Nanobody variants against a bacterial Rieske protein

The target was a bacterial Rieske (2Fe-2S) protein: MTELPVRTFRAVEPIADDTVVPYYFSDRKIRVSIARVGGRLYAFDDLCTCGDQSCPLSGGLLTGRTVMCQCHGSRYDVTNGAVVNGPAVKPLKVYEVQDRDSEIAIRL

The starting nanobody was: QWQLVESGGGLVQAGGSLRLSCTASGFTGGPSFMGWYRQTAGNEREWVAFINRAGSTGYADSVKGRFTISRDNAKNTVYLQMNSLKPEDTAVYYCAATVLPNRRGGRHKQYWGQGTPVTVSS

A model of the two together, with the target as the first chain:
Amino acid sequence: MTELPVRTFRAVEPIADDTVVPYYFSDRKIRVSIARVGGRLYAFDDLCTCGDQSCPLSGGLLTGRTVMCQCHGSRYDVTNGAVVNGPAVKPLKVYEVQDRDSEIAIRL
Amino acid sequence: QWQLVESGGGLVQAGGSLRLSCTASGFTGGPSFMGWYRQTAGNEREWVAFINRAGSTGYADSVKGRFTISRDNAKNTVYLQMNSLKPEDTAVYYCAATVLPNRRGGRHKQYWGQGTPVTVSS
């Protein structure tokens, strides 16, 4: 089976540790947040799964490997997308991502 | 300049109460949400309570029914009322907020207070 293609892009600014930065992929019409935790990058859907609002996780609070949504306080593990606490029940979709010096490689 | 300042920590006997305050300054329009976290030595910060701009709240299971978060928007202050304190509540308590800078292209920033220590003696 063929995997989805890896694409690379150059971030305007480096992604600092303990930050969450959204990127829009117009060909797929999705916004993906990328966080750096412990020096490693993790990629996940920017939209919270906690309800009827389009709540960006890039506006939430990252603590360790857990991101909290600003709308209802749902928390997710960024390494695997699992819900840590509700009200959300549906996990985030996560994406394979790598840091390549001045570029970011992401599979989507 | 953006600043969060906690106060109200101290030494209290088990079963007692404390009220923590967190005052935000330098925020035009206020932060999108604020919360309380706590940390013991050698451990990651643990989420305690959440309050958003609209006043919706959430609590960690370990504090439900004992702690109450509230806010006073006129004072840009969030409070954590801690009742029925247990020795397990001993920690440094931090308030945190996420703010979008008032400029085009800015990234959301996380702000933390300096921490206010709480010790609950048995």

All structures and outcomes here were computed, and none was confirmed by experiment.

Round 1 changed the binder's glutamine 110 to threonine (numbering runs sequentially along each chain), and the prediction was that recognition would deteriorate. In CDR3, Gln110 had rested against target Leu61 and Leu62 and hydrogen-bonded to the Leu62 backbone. The variant could not be placed reliably, so what threonine did instead was unclear. The starting design remained the parent sequence.

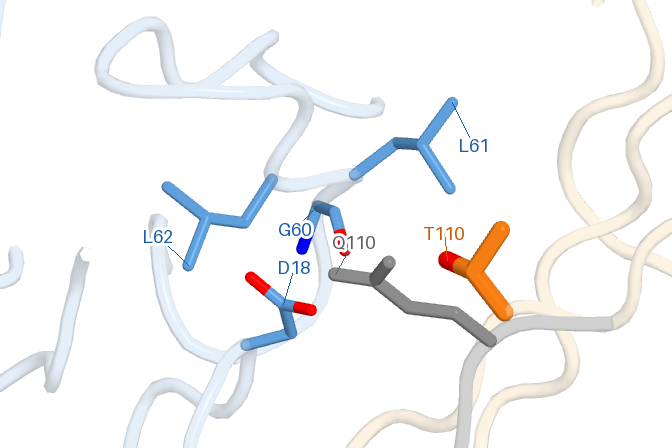
Glutamine 110 to threonine, overlaid on the parent's pose, with the old side chain gray, the new one orange and target Asp18 and Gly60 to Leu62 blue. Only one of the repeated predictions is pictured each time, with dashes for its possible hydrogen bonds; the description keeps to bonds found in a majority of the models.

With phenylalanine 50 to serine in place in round 2, predicted binding fell sharply. The CDR2 ring had covered target Met68, His72 and Gly73. No dependable pose emerged, but a small hydroxyl side chain probably could not replace that broad packing surface.

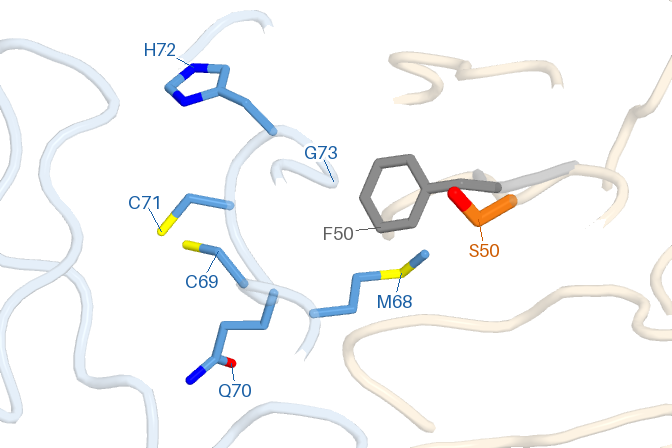
Phenylalanine 50 to serine, overlaid on the parent's pose beside target Met68 to Gly73.

In round 3, phenylalanine 50 to tyrosine, asparagine 52 to glycine, threonine 98 to arginine and histidine 108 to asparagine were together predicted to weaken binding greatly. Besides altering the Phe50 ring, the set removed side chains that had hydrogen-bonded to the target backbone, Asn52 at Cys71 and Thr98 at Gly60. The complex was too uncertain to single out a cause.

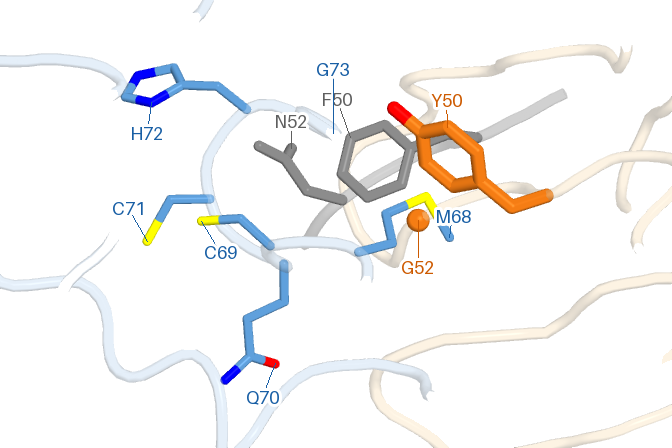
Phenylalanine 50 to tyrosine and asparagine 52 to glycine, with target Met68 to Gly73.

Round 4 looked at serine 56 to asparagine, threonine 98 to alanine, histidine 108 to arginine and glutamine 110 to threonine, which severely impaired modelled binding. Binder Ser56 had made no lasting contact, whereas the others had lined target Gly59 to Leu62. Alanine lacks the hydroxyl for Thr98's hydrogen bond, though without a trustworthy pose that was only one possible reason.

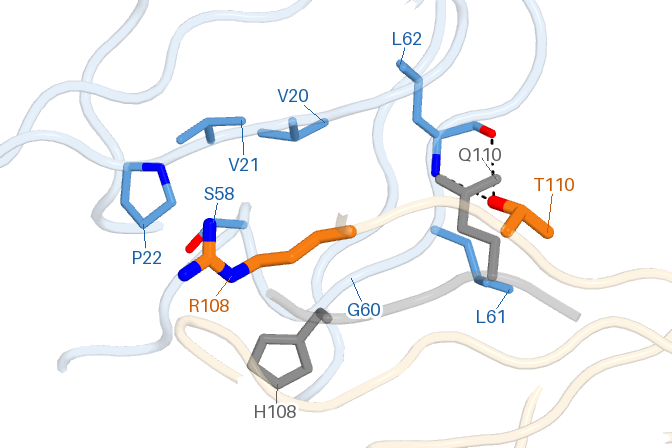
Histidine 108 to arginine and glutamine 110 to threonine, with target Val20 to Pro22, Ser58 and Gly60 to Leu62.

According to the model, serine 32 to lysine, phenylalanine 50 to methionine and threonine 98 to isoleucine in round 5 likely diminished binding a great deal. Binder Ser32 had only grazed target Gly59 and Gln70. The variant's placement was unresolved, and the added lysine, the missing ring at 50 or the missing hydroxyl at 98 could each have contributed.

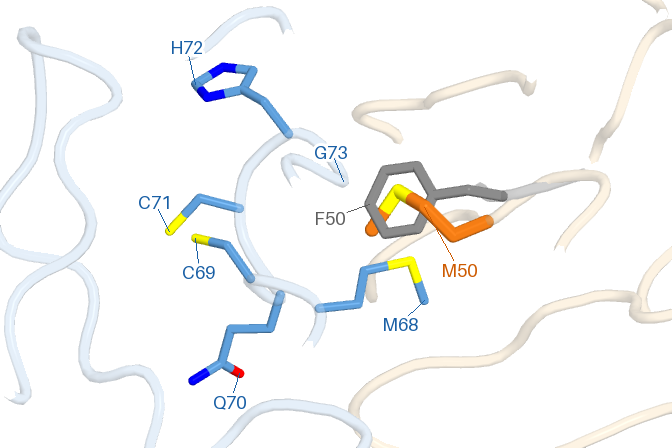
Phenylalanine 50 to methionine, with target Met68 to Gly73.

Round 6 made phenylalanine 33 to arginine, phenylalanine 50 to leucine, alanine 97 to serine and glutamine 110 to isoleucine, and recognition was expected to continue about unaltered. The pose, however, changed. In CDR1, Phe33 had lain on target Gly60, Leu61, Met68 and Gln70, whereas Arg33 formed a salt bridge with target Glu13 and hydrogen bonds to the Val20 and Ser58 backbone. Leu50 met target Thr19, while Ser97 and Ile110 had no steady partners. The new contacts apparently only offset the lost ones, and the parent sequence was kept.

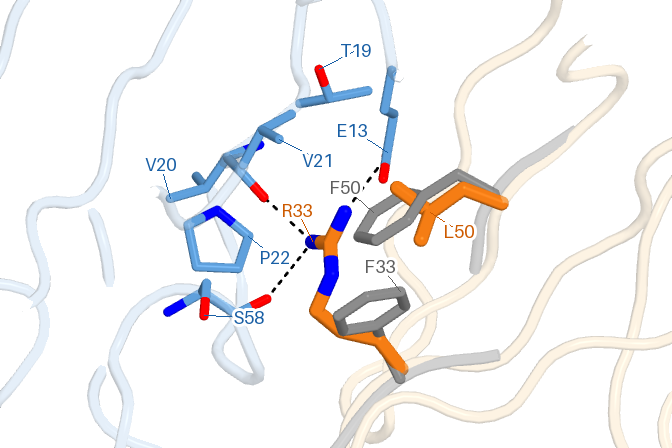
Phenylalanine 33 to arginine and phenylalanine 50 to leucine, with the parent overlaid on the new pose near target Glu13, Thr19 to Pro22 and Ser58.

With serine 32 to threonine, phenylalanine 33 to tyrosine, alanine 96 to threonine and threonine 98 to valine in round 7, computed binding dropped steeply. Binder Phe33 and Ala96 had both touched target Leu61. Adding hydroxyls beside that hydrophobic side chain while removing one at 98 may have mismatched the surface, but there was no reliable structure to check.

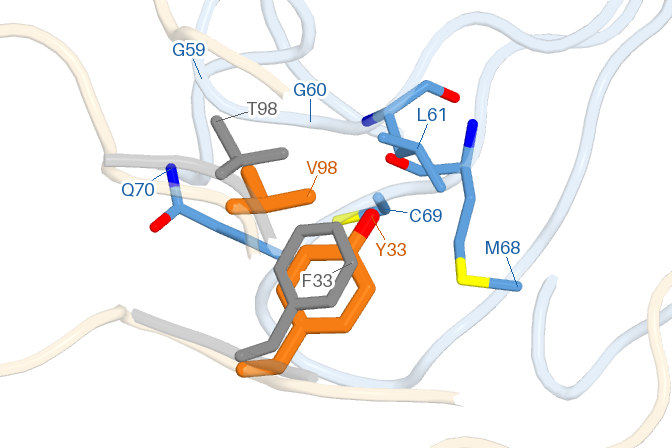
Phenylalanine 33 to tyrosine and threonine 98 to valine, overlaid on the parent's pose near target Gly59 to Leu61 and Met68 to Gln70.

In round 8, threonine 98 to serine was predicted to strengthen binding. Thr98 had pressed against target Gly59 and Gly60, hydrogen-bonding to the latter's backbone, whereas Ser98 bonded to the backbone of both. Binder Phe50 also reached target Cys71, and binder His108 reached target Ser58. Glycines leave the main chain accessible, and shedding the methyl group plausibly let the hydroxyl fit it better. This variant became the parent sequence.

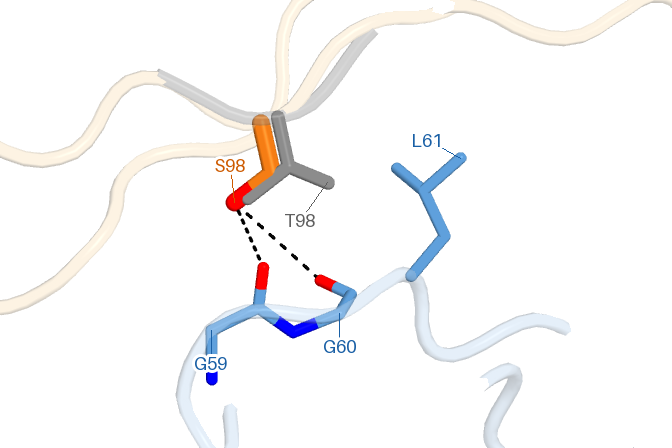
Threonine 98 to serine, with target Gly59, Gly60 and Leu61.

By the model's account, phenylalanine 33 to tyrosine, asparagine 52 to serine, alanine 96 to leucine and histidine 108 to phenylalanine in round 9 likely reduced binding severely. No convincing pose was found. Leu96 might have crowded target Leu61, and Ser52 might have fallen short of the target's Cys71 backbone, but neither was tested alone.

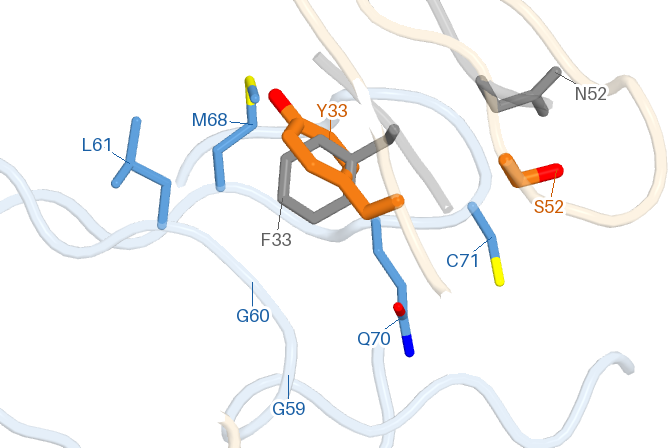
Phenylalanine 33 to tyrosine and asparagine 52 to serine, with target Gly59 to Leu61, Met68, Gln70 and Cys71.

Round 10 examined glycine 105 to aspartate, which impaired predicted binding. Neither residue at this CDR3 position held a steady contact. Binder His108 gained hydrogen bonds to the target backbone at Val20 and Gly60 but left Ser58, while binder Arg107 and Phe50 lost packing against target Val21 and Gln70, respectively. Replacing a flexible glycine may have rearranged the loop. The parent sequence stood.

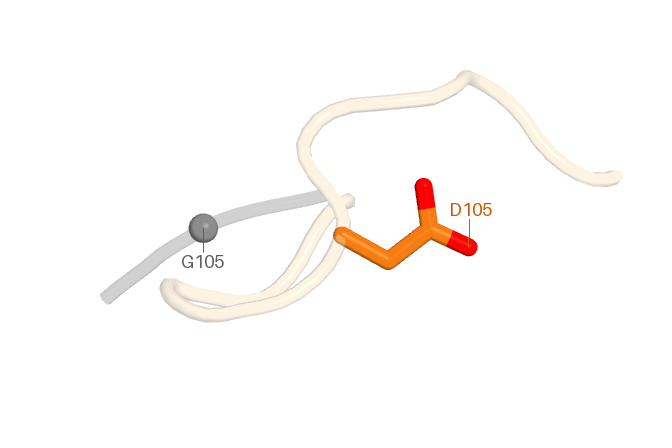
Glycine 105 to aspartate, with the parent overlaid on the new pose and no target residue near enough to draw.

Round 11 combined proline 31 to leucine, proline 101 to valine, glycine 105 to aspartate and glutamine 110 to threonine, and the prediction was that recognition would improve. Asp105 now lay against target Val12 and Val21. Thr110 kept the hydrogen bond to target Leu62 and paired its main chain with that of target Asp18, although framework Trp47 lost target Arg75 and Asn85. The mutations at 105 and 110 had each been unfavorable alone, so context mattered. Binder positions 31 and 101 made no steady contact before or after, but removing their prolines perhaps let the loops settle differently. All four mutations were carried forward.

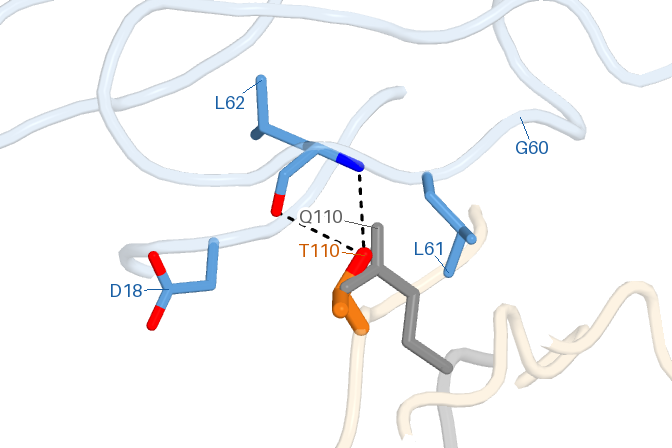
Glutamine 110 to threonine, with target Asp18 and Gly60 to Leu62.

With phenylalanine 33 to isoleucine, asparagine 52 to phenylalanine, glycine 106 to leucine and arginine 107 to lysine in round 12, modelled binding fell far below the parent's. Ile33 retained only target Leu61 and Met68, and Phe52 traded a backbone hydrogen bond for packing. Lys107 kept the salt bridge to target Glu13 but lost arginine's hydrogen bonds to the Glu13 and Pro14 backbone, suggesting that the guanidinium group supplied more than charge.

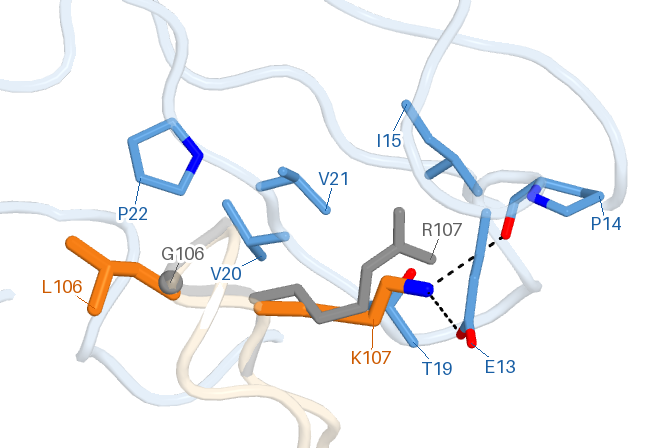
Arginine 107 to lysine and glycine 106 to leucine, with target Glu13 to Ile15 and Thr19 to Pro22.

In round 13, phenylalanine 50 to isoleucine, serine 98 to leucine, arginine 107 to glutamate and lysine 109 to tyrosine were predicted to weaken binding drastically. Lys109 had only brushed target Asp17 to Thr19. The variant had no well-defined pose, but Glu107 would be expected to repel target Glu13, and both the ring at 50 and the hydroxyl at 98 were gone.

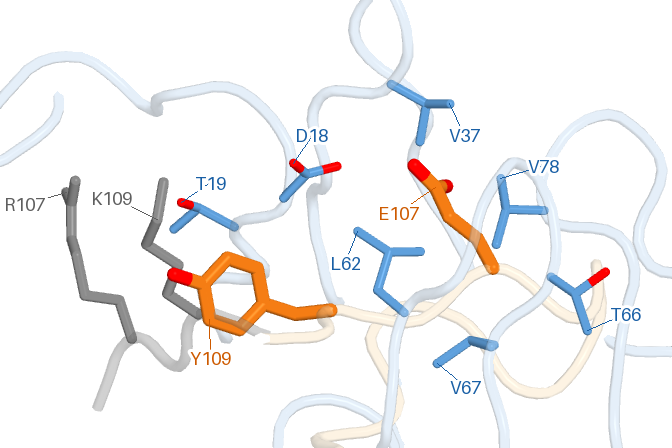
Arginine 107 to glutamate and lysine 109 to tyrosine, overlaid on the parent's pose near target Asp18, Thr19 and Leu62.

Round 14 looked at glycine 106 to aspartate, which hardly moved computed binding. Gly106 had skimmed target Val20 and Pro22, while Asp106 leaned on Pro22 and formed a salt bridge with target Arg31. The cost of stripping water from the charges may have cancelled that gain. The mutation was not retained.

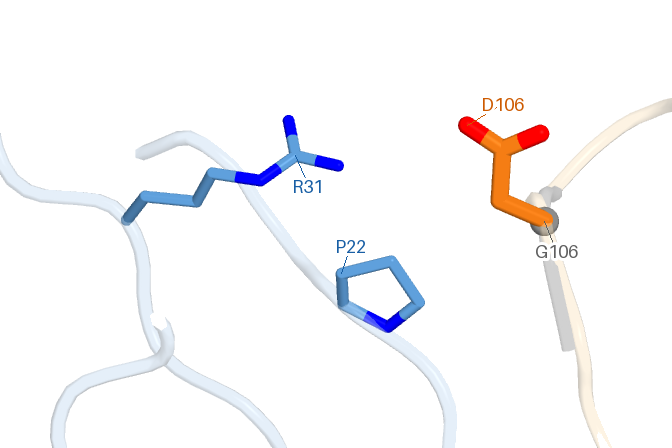
Glycine 106 to aspartate, with target Pro22 and Arg31.

From what the model said, phenylalanine 33 to methionine, serine 98 to lysine, glycine 106 to phenylalanine and histidine 108 to tyrosine in round 15 likely diminished binding greatly. Lys98 still hydrogen-bonded to target Gly60 but no longer to Gly59, Met33 missed target Met68 and Cys69, and Phe106 scarcely reached target Pro22. Binder Arg107 also lost its hydrogen bonds to the target backbone, hinting at a disturbance along CDR3.

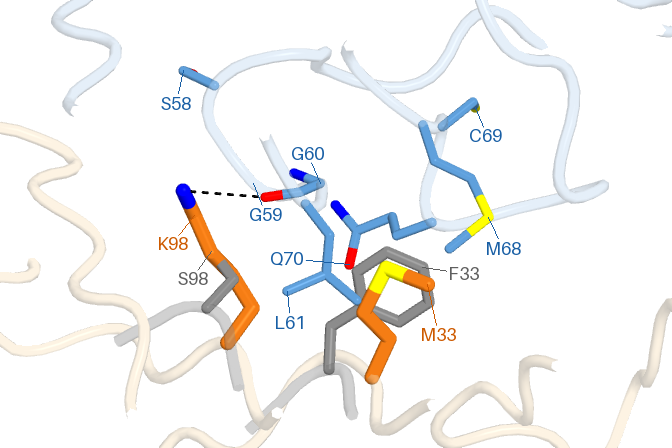
Phenylalanine 33 to methionine and serine 98 to lysine, with target Ser58 to Leu61 and Met68 to Gln70.

Round 16 made phenylalanine 33 to methionine, glycine 106 to tyrosine and histidine 108 to tyrosine, and recognition was expected to improve. Met33 kept all of phenylalanine's partners, and Tyr106 sat against target Pro22, a natural partner for an aromatic ring. Tyr108 lost histidine's hydrogen bond to target Ser58 but preserved the main-chain pairing with target Val20. Binder Ser32 gained hydrogen bonds to target Gly59 and Gln70. The previous variant differed only in having Lys98 and Phe106, making lysine the likelier source of its trouble, though the hydroxyl at 106 could also have mattered. These mutations were kept.

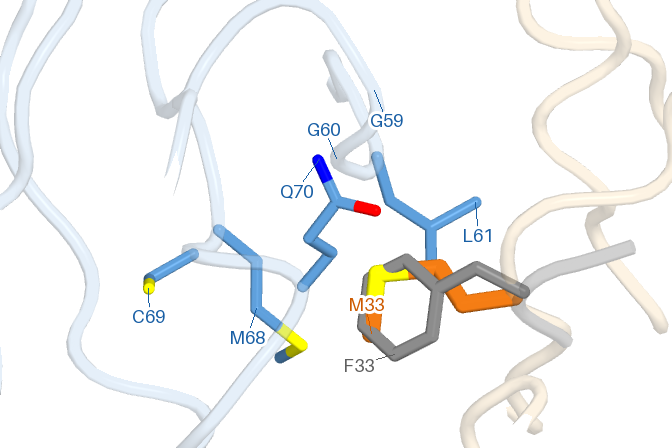
Phenylalanine 33 to methionine, with target Gly59 to Leu61 and Met68 to Gln70.

The best design of the series combined the mutations of rounds 8, 11 and 16 and ranked far above the start, with a confidently predicted interface: QWQLVESGGGLVQAGGSLRLSCTASGFTGGLSMMGWYRQTAGNEREWVAFINRAGSTGYADSVKGRFTISRDNAKNTVYLQMNSLKPEDTAVYYCAASVLVNRRDYRYKTYWGQGTPVTVSS

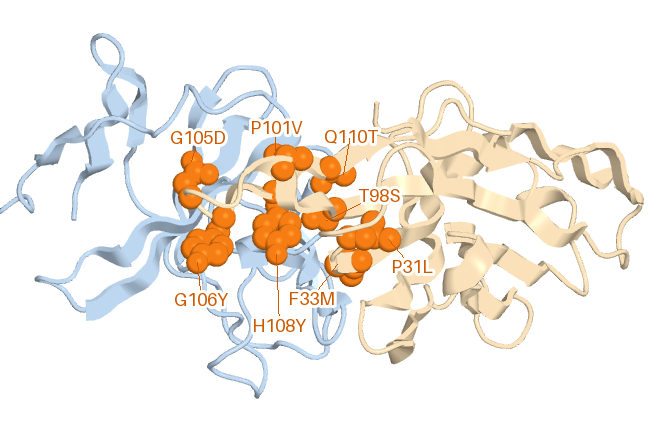
The final complex, with the target pale blue, the binder pale orange and side chains that differ from the start as orange spheres.

Taken together, the predictions favored hydrophobic cover over target Leu61 and Met68, supplied by methionine or phenylalanine at binder position 33, phenylalanine at 50, and framework Tyr37 and Trp47. Around that patch they favored hydrogen bonds to the target backbone, from a small serine at 98 to Gly59 and Gly60, from asparagine at 52 to Gln70 and Cys71, and from arginine at 107 to Glu13 and Pro14, reinforced by its salt bridge. Binder Asp105, Tyr106, Tyr108 and Thr110 extended the interface along target Asp18 to Pro22, but were favored only in combinations.

The predictions disfavored serine in place of the ring at 50 and, on the weaker evidence of combined mutations, bulky or nonpolar residues at 98 and replacement of Asn52 or Arg107. An added salt bridge from position 106 brought no clear predicted gain.